Our target is a MarR family transcriptional regulator from Gordonia, or possibly one domain of it: MTPSADDAAVPDLTKVEDLLQDLMTLRRTPRYRQLLVEGTGLDGRVTTMRVLRTVDVLARSGMSPSVGDLAQRLGMEHSNTSRTVDSVVDQGLLDKRKSTTDGRRFELTLTPRGERAIRELDDRRAKIHAEMTKGWRPDEVATLVELLEKLSSAYADLQRSSSSS

We start from this minibinder: MTEERKQEIIDRAVEIMNALHPETKEFYKENPGWYDEMRGASSNQVDYYSKRGATDDEIVEVLLLGPL

In silico complex, binder last:
């Protein structure tokens, strides 16, 4: 295949992909996780943080997730997820209750302490982002946000266009 | 999948993470409890995705980029 004239005029999208991969893997480092939990009282366990965030996200969409819903979202088997959930319940961060409409289903909700922990993590993320962009011009920060939103929307549009055909 | 192969997949992801972010190796040496927890979480994901037909390479990618 012969490269088209577009190669000379188009920014190097390979570099964009590499940078996204680098930034995504940075967020999975233990140092980043340590910075997130500093001062929150959380133990910094990967699975604890993921459980709380996933329950919170689903609850905001009007859902009281089951252990099975969580297992699917976390990429973990139901038994491993159940043990992790029980650990988070023992920490006082989650409540686990039988569903009133399906007696075999257990529903998960954040406790007040769990809700506070999530808000503290959100505050920590904001502080980390502010520190990372310290010394940037305000217009640079605004442009970054705008371009990330634009990229996110483009991905969503691509998925909708594919399914409409 | 054997336990040995599972640990090899996790080792590959750890090696890539250490290459991308060199401070992680020293962090885990100083914090073995965090290392053990990371490997346990990774093991759960390997089990999940291998049972669903993912290749070793796809699982390494999940450990680096996907849900924790």
């Amino acid at each position: 295949m012969t490269p088209s004239a577009d190669d000379a005029a188009v920014p190097d999208l390979t570099k964009v992909e590499d940078l996204l991969q680098d930034l995504m893997t940075l967020r999975r480092t233990p140092r980043y996780r340590q910075l997130l939990v500093e001062g929150t009282g959380l133990d910094g366990r990967v699975t604890t943080m993921r459980v709380l965030r996933t329950v919170d996200v689903l609850a905001r969409s009007g859902m009281s997730p089951s252990v099975g819903d969580l297992a699917q979202r976390l990429g973990m088997e139901h038994s491993n997820t159940s043990r992790t959930v029980d650990s988070v319940v023992d920490q006082g961060l989650l409540d686990k209750r039988k569903s009133t409409t399906d007696g075999r289903r257990f529903e998960l909700t954040l406790t007040p302490r769990g809700e506070r922990a999530i808000r503290e993590l959100d505050d920590r993320r904001a502080k980390i982002h502010a520190e990372m962009t310290k010394g940037w011009r305000p217009d640079e920060v605004a442009t970054l946000v705008e371009l990330l939103e634009k990229l996110s929307s483009a991905y969503a549009d691509l998925q909708r266009s594919s399914s409409s055909s | 999948m054997t336990e040995e192969r599972k640990q090899e997949i996790i080792d590959r992801a750890v090696e890539i993470m250490n290459a991308l972010h060199p401070e992680t190796k020293e962090f885990y040496k100083e914090n073995p409890g965090w290392y053990d927890e990371m490997r346990g979480a990774s093991s759960n994901q390997v089990d999940y995705y291998s049972k669903r037909g993912a290749t070793d390479d796809e699982i390494v990618e999940v450990l680096l980029l996907g849900p924790l």

The site is mostly helical, covering target residues from Q21 to V37, G44 to R50, and A71 to N80. All structures here are predicted, and every verdict on binding is computed from them, not measured. Each round modifies the best design so far, which we call the parent sequence.

Carrying L to K at position 20, the binder forms a stronger predicted interaction than its parent. In the first helix, leucine rests against target T25. Lysine keeps that contact and adds a salt bridge to target D22, plausibly because its long chain can both pack and deliver a charge. We keep K20.

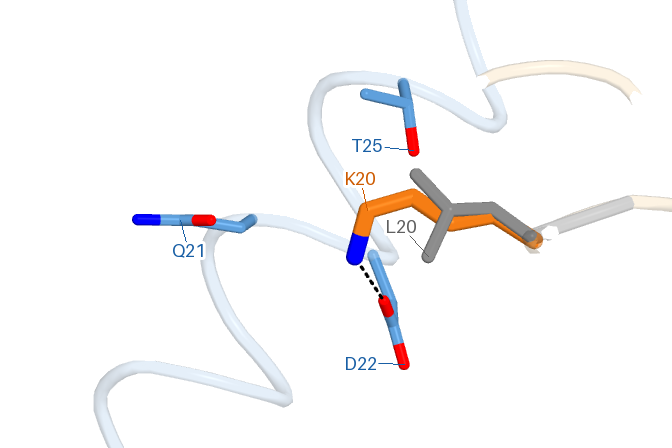
L to K at position 20 near target Q21, D22 and T25, with the old side chain gray, the new one orange and target residues blue. Here and below, any dashes link polar atoms that lie close in one sampled model; the discussion ignores those that don't recur across predictions.

Now consider H to L at position 21, Y to I at 28 and Y to R at 48, which together make predicted binding far worse. In the parent, H21 hydrogen-bonds to target T25 and the L26 backbone, Y28 touches target P30, and Y48 lies across target G75, M76 and E77. The variant has no reliable placement, so we cannot apportion blame. The parent stays.

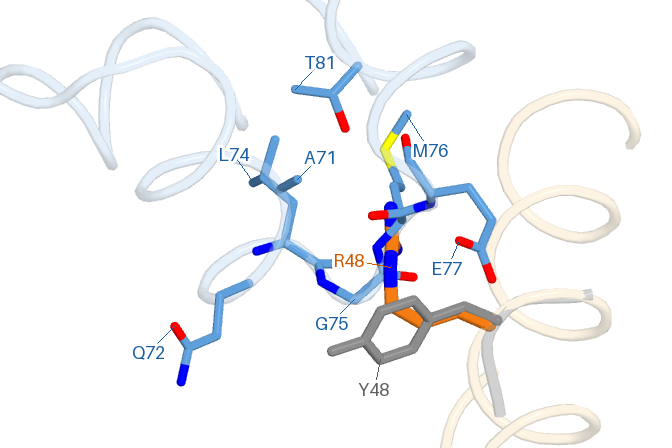
Y to R at position 48, overlaid on the parent's pose near target G75, M76 and E77.

Pairing E to D at position 23 with L to N at 65 likely leaves complex formation about unchanged. Neither acid at 23 holds a steady contact. In the fourth helix, leucine's packing against target M24 gives way to asparagine's glancing contacts, and binder G66 loses a backbone hydrogen bond to target R28. Neither swap is kept.

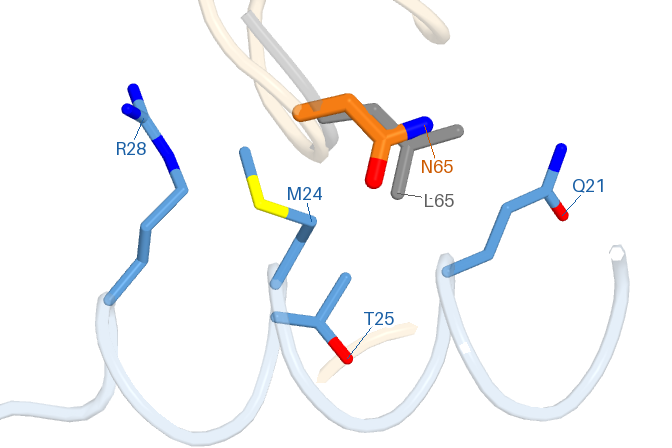
L to N at position 65, near target Q21, M24, T25 and R28.

With W to F at position 34 and L to A at 64, the binder is predicted to fall far behind its parent, and no dependable pose emerges. In the third helix, W34 spans target P30, R33, Q34 and G44, which a smaller ring may struggle to cover. But L64, whose backbone bonds to target R28, changes too, so the cause stays open. We discard both.

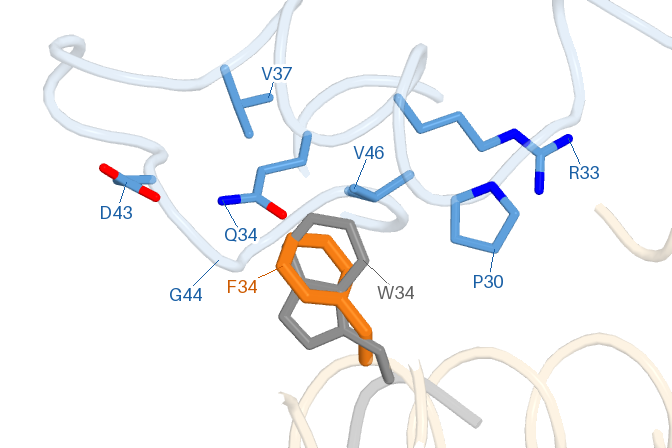
W to F at position 34, near target P30, R33, Q34 and G44.

Carrying L to A at position 64, P to Y at 67 and L to R at 68, the binder has a far weaker modelled interaction. Positions 64 and 67 lose their backbone bonds to target R28. The terminal leucine, which lay against that arginine, becomes an arginine itself, bringing like charges together. The pose shifts, and new contacts with target R31, Q34 and V37 apparently cannot offset the loss of those made by binder M17 and K20. The parent stands.

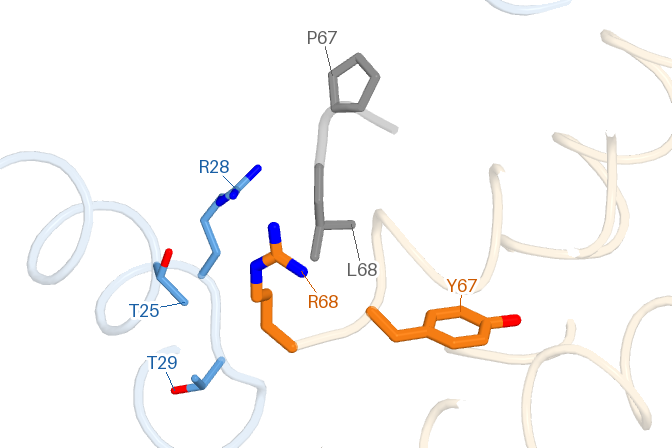
L to R at position 68 and P to Y at 67 near target T25, R28 and T29, with the old binder overlaid on the new pose.

Take T to N at position 24, which worsens predicted binding. This second-helix residue still touches target P30 and now reaches T29, while a backbone bond to target R28 passes from binder L63 to L65. These contacts do not explain the decline. We retain threonine.

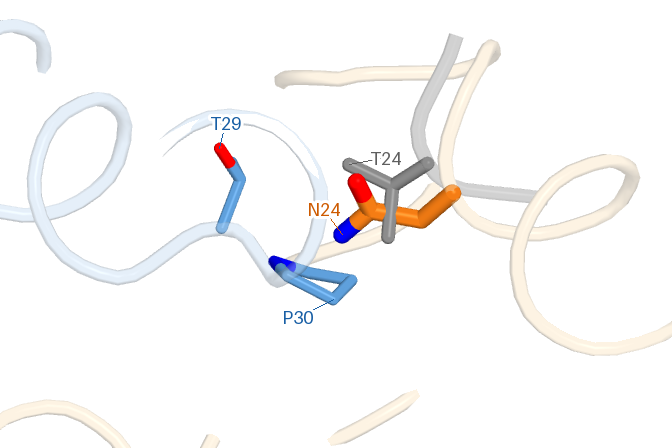
T to N at position 24, beside target T29 and P30.

M to V at position 17 likely disfavors complex formation, and by a wide margin. Methionine reaches from the first helix to target T25, whereas valine makes no steady contact. Binder K20 also slips off T25, and binder E37 off target V46. A short, branched side chain seems unable to fill this space, so methionine stays.

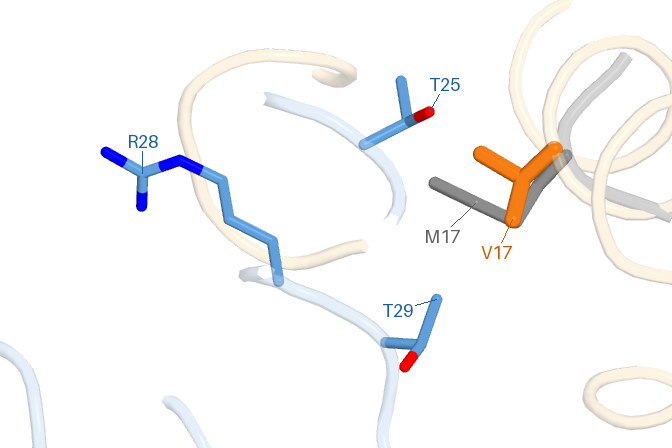
M to V at position 17, near target T25, R28 and T29.

With Q to E at position 45, R to G at 52 and P to L at 67, the binder is predicted to underperform its parent badly. Binder Q45 donates a hydrogen bond to the target's L74 backbone, which charged glutamate cannot do. Glycine cannot replace the salt bridge from R52 to target E77, and P67 normally makes backbone bonds to target R28 and R50. Without a trustworthy pose, these remain suspects only. None is kept.

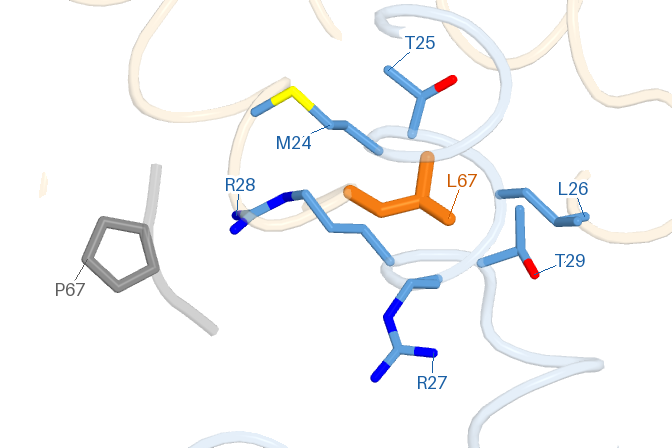
P to L at position 67, overlaid on the parent's pose near target M24 through T29.

Carrying N to H at position 31, E to D at 37 and L to N at 65, the binder forms a stronger predicted interaction. At 37, glutamate's hydrogen bonds to target T47 give way to aspartate's salt bridge with target R45, while the bond to the V46 backbone survives. Binder H31 only grazes target Q34, N65 still touches target M24, and A41 now meets target V46, although two backbone bonds to target R28 disappear. The salt bridge is an appealing explanation, but the swaps share the credit. All three enter the parent sequence.

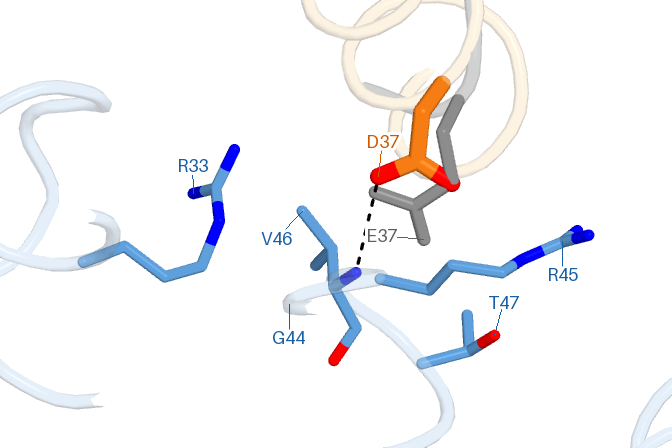
E to D at position 37, near target R33, R45, V46 and T47.

Consider W to Y at position 34 with D back to E at 37, which sharply worsens predicted binding. Tyrosine hydrogen-bonds to target D43 and G44 but abandons P30 and R33. Glutamate regains target T47 and gives up the R45 salt bridge, while binder H21 loses its hold on target T25 and the L26 backbone. The new hydrogen bonds seem poor compensation, and we keep the parent.

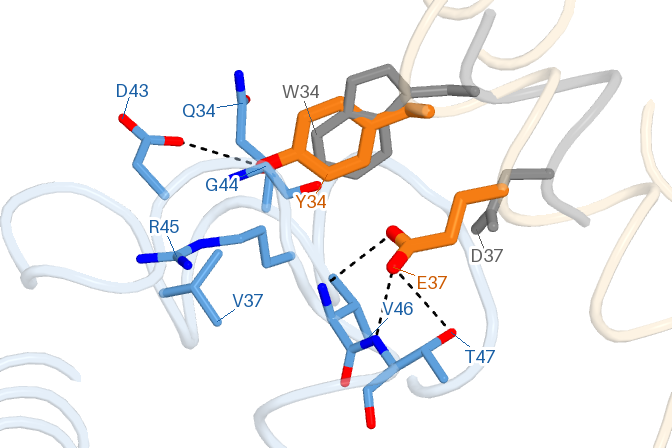
W to Y at position 34 and D to E at 37, near target Q34 and D43 through T47.

D to S at position 37 with A to G at 41 likely disfavors complex formation strongly. Neither new residue keeps a steady contact. Serine lacks the charge for target R45, and glycine lacks the methyl group that touched target V46, which binder W34 now meets instead. Both swaps are dropped.

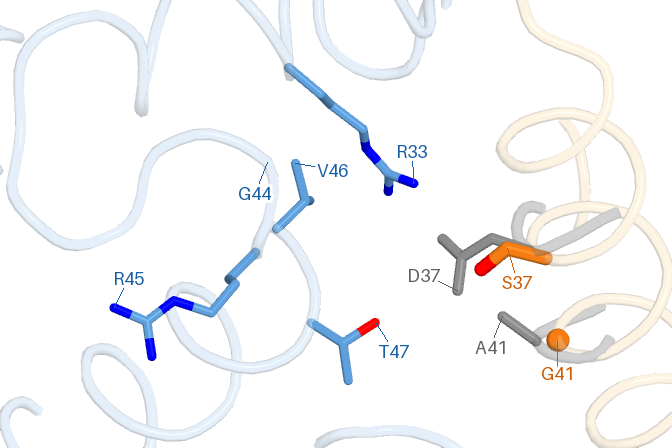
D to S at position 37 and A to G at 41, near target R45 and V46.

With M to G at position 17, F to I at 27 and R to Y at 52, the binder is expected to trail its parent by far. The swaps remove methionine's reach to target T25 and R28, the ring lying on target P30, R31 and Q34, and the charge facing target E77. Any could matter, since the variant cannot be placed with confidence. The parent remains.

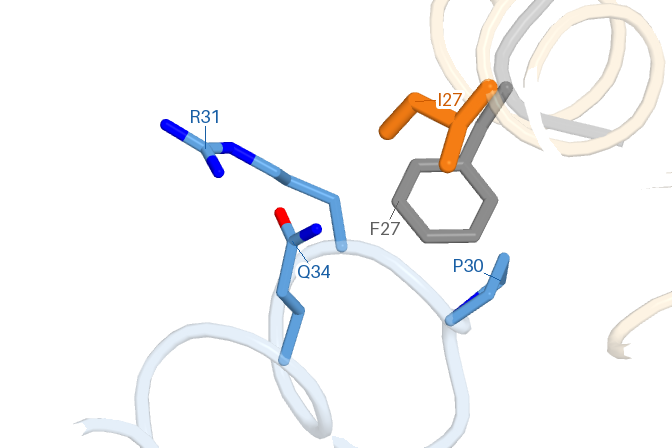
F to I at position 27, overlaid on the parent's pose near target P30, R31 and Q34.

Carrying just D to N at position 37, the binder has a far weaker predicted interaction. Asparagine is about aspartate's size but neutral, and both the salt bridge to target R45 and the bond to the V46 backbone vanish. Binder A41 also leaves V46. This lone swap suggests that charge anchors the position, and D37 stays.

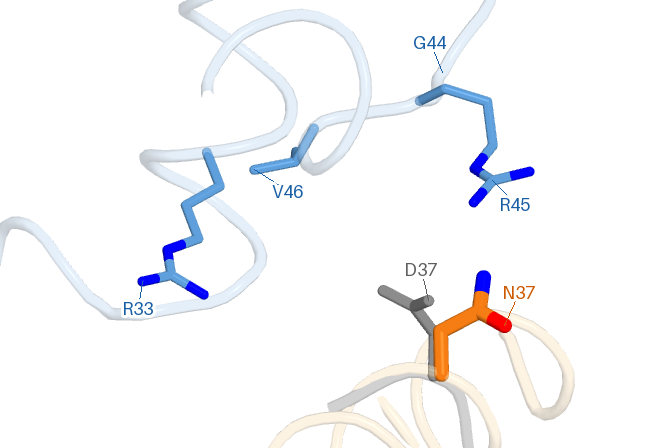
D to N at position 37, near target R33, G44, R45 and V46.

Next take E to D at position 23 with Q to N at 45, which improves predicted binding. Position 23, previously without a steady partner, forms a salt bridge with target R31. At 45, the shorter amide gives up target R50 but bonds to the backbones of both L74 and G75. Binder D37 adds a salt bridge to target R33, though H21 loses its hydrogen bond to target T25. Aspartate at 23 made no such contact earlier, so its role may depend on context. We carry both swaps forward.

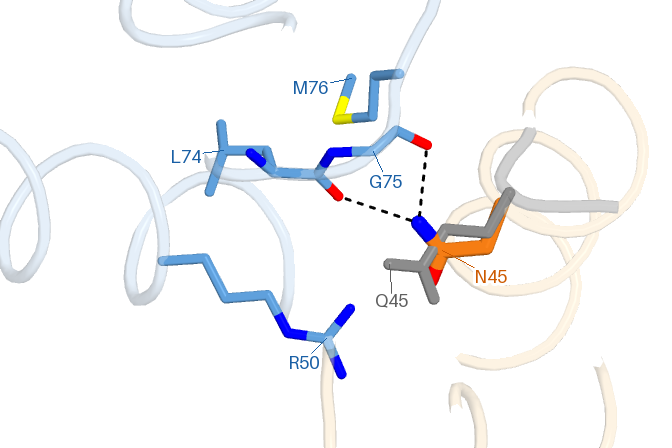
Q to N at position 45, near target R50, L74, G75 and M76.

Combining Y to W at position 28, D to V at 37 and N to Q at 65 likely disfavors complex formation heavily, and yields no convincing pose. Valine cannot pair with target R33 and R45, which fits the other losses of charge at 37. The larger ring by target P30 and the longer amide by target M24 and T25 may also contribute. We keep none.

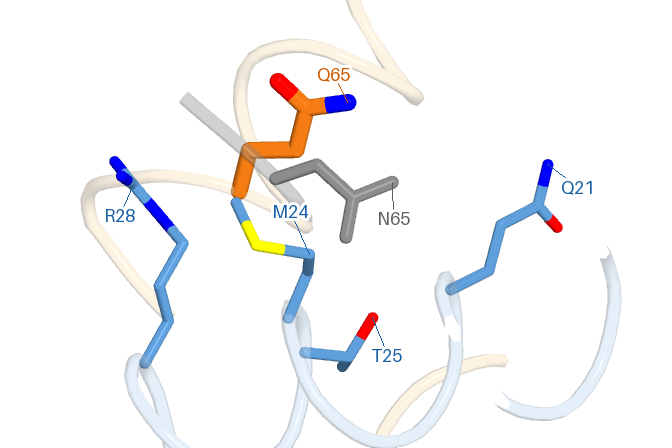
N to Q at position 65, overlaid on the parent's pose near target M24, T25 and R28.

With M to N at position 17, D to Y at 23 and Y to Q at 48, the binder is predicted to do far worse than its parent. We lose the long side chain against target T25, R28 and T29, the acid facing target R31, and the ring over target G75 to E77. The pose is too uncertain to separate these effects, and the parent stays.

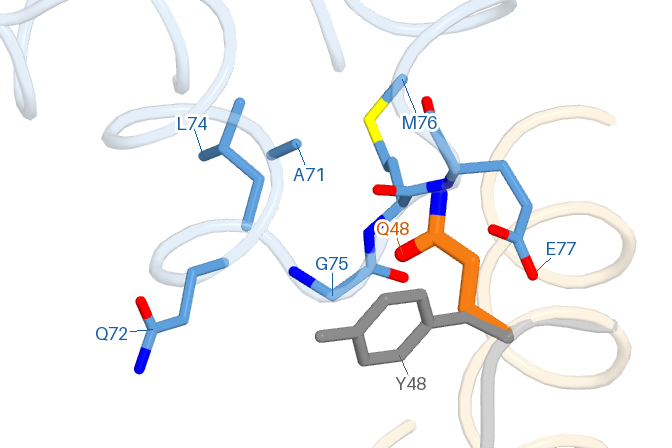
Y to Q at position 48, overlaid on the parent's pose near target G75, M76 and E77.

Carrying T to N at position 24 and G to E at 40, the binder roughly matches its parent in predicted strength. N24 again touches target T29 and P30. E40 adds a salt bridge to target R45 where glycine had no steady contact, but binder D37 loses its bridge to target R33. Gains and losses may cancel, and neither swap is kept.

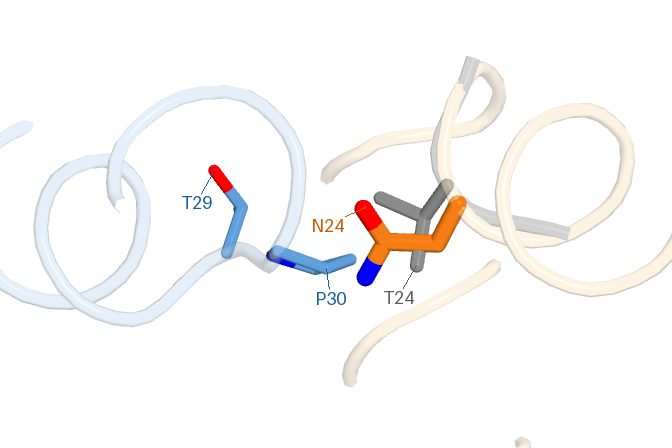
T to N at position 24, next to target T29 and P30.

The best design, predicted to bind far better than the start and with a confidently modelled interface, carries K20, D23, H31, D37, N45 and N65: MTEERKQEIIDRAVEIMNAKHPDTKEFYKEHPGWYDDMRGASSNNVDYYSKRGATDDEIVEVLLNGPL

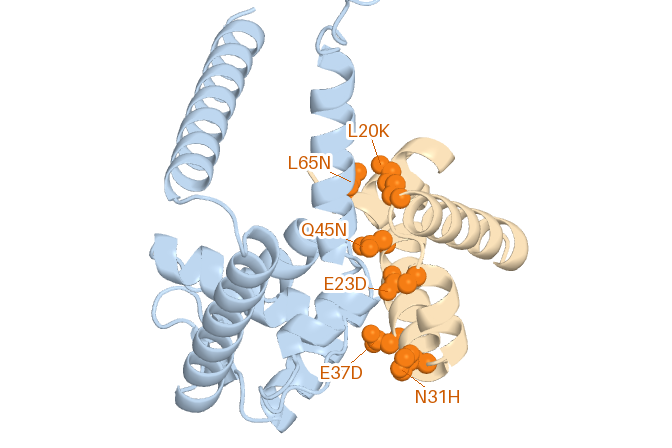
The final complex, with the target pale blue, the binder pale orange and side chains that differ from the start as orange spheres.

So what does this target want? The predictions most clearly favor an acid at binder position 37, preferably aspartate, facing target R33 and R45, a lysine at 20 for target D22, and a long methionine at 17 against target T25.

The evidence elsewhere comes from combined swaps and modelled contacts. It favors binder D23 and R52 opposite target R31 and E77, H21 by target T25 and L26, and small amides at 45 and 65 for hydrogen bonding. It also favors keeping the aromatic F27, Y28 and W34 around target P30, and Y48 over target G75 to E77.

The predictions argue against neutralizing position 37, shortening 17, or placing asparagine alone at 24. More tentatively, they discourage shrinking W34 or putting a positive charge beside target R28.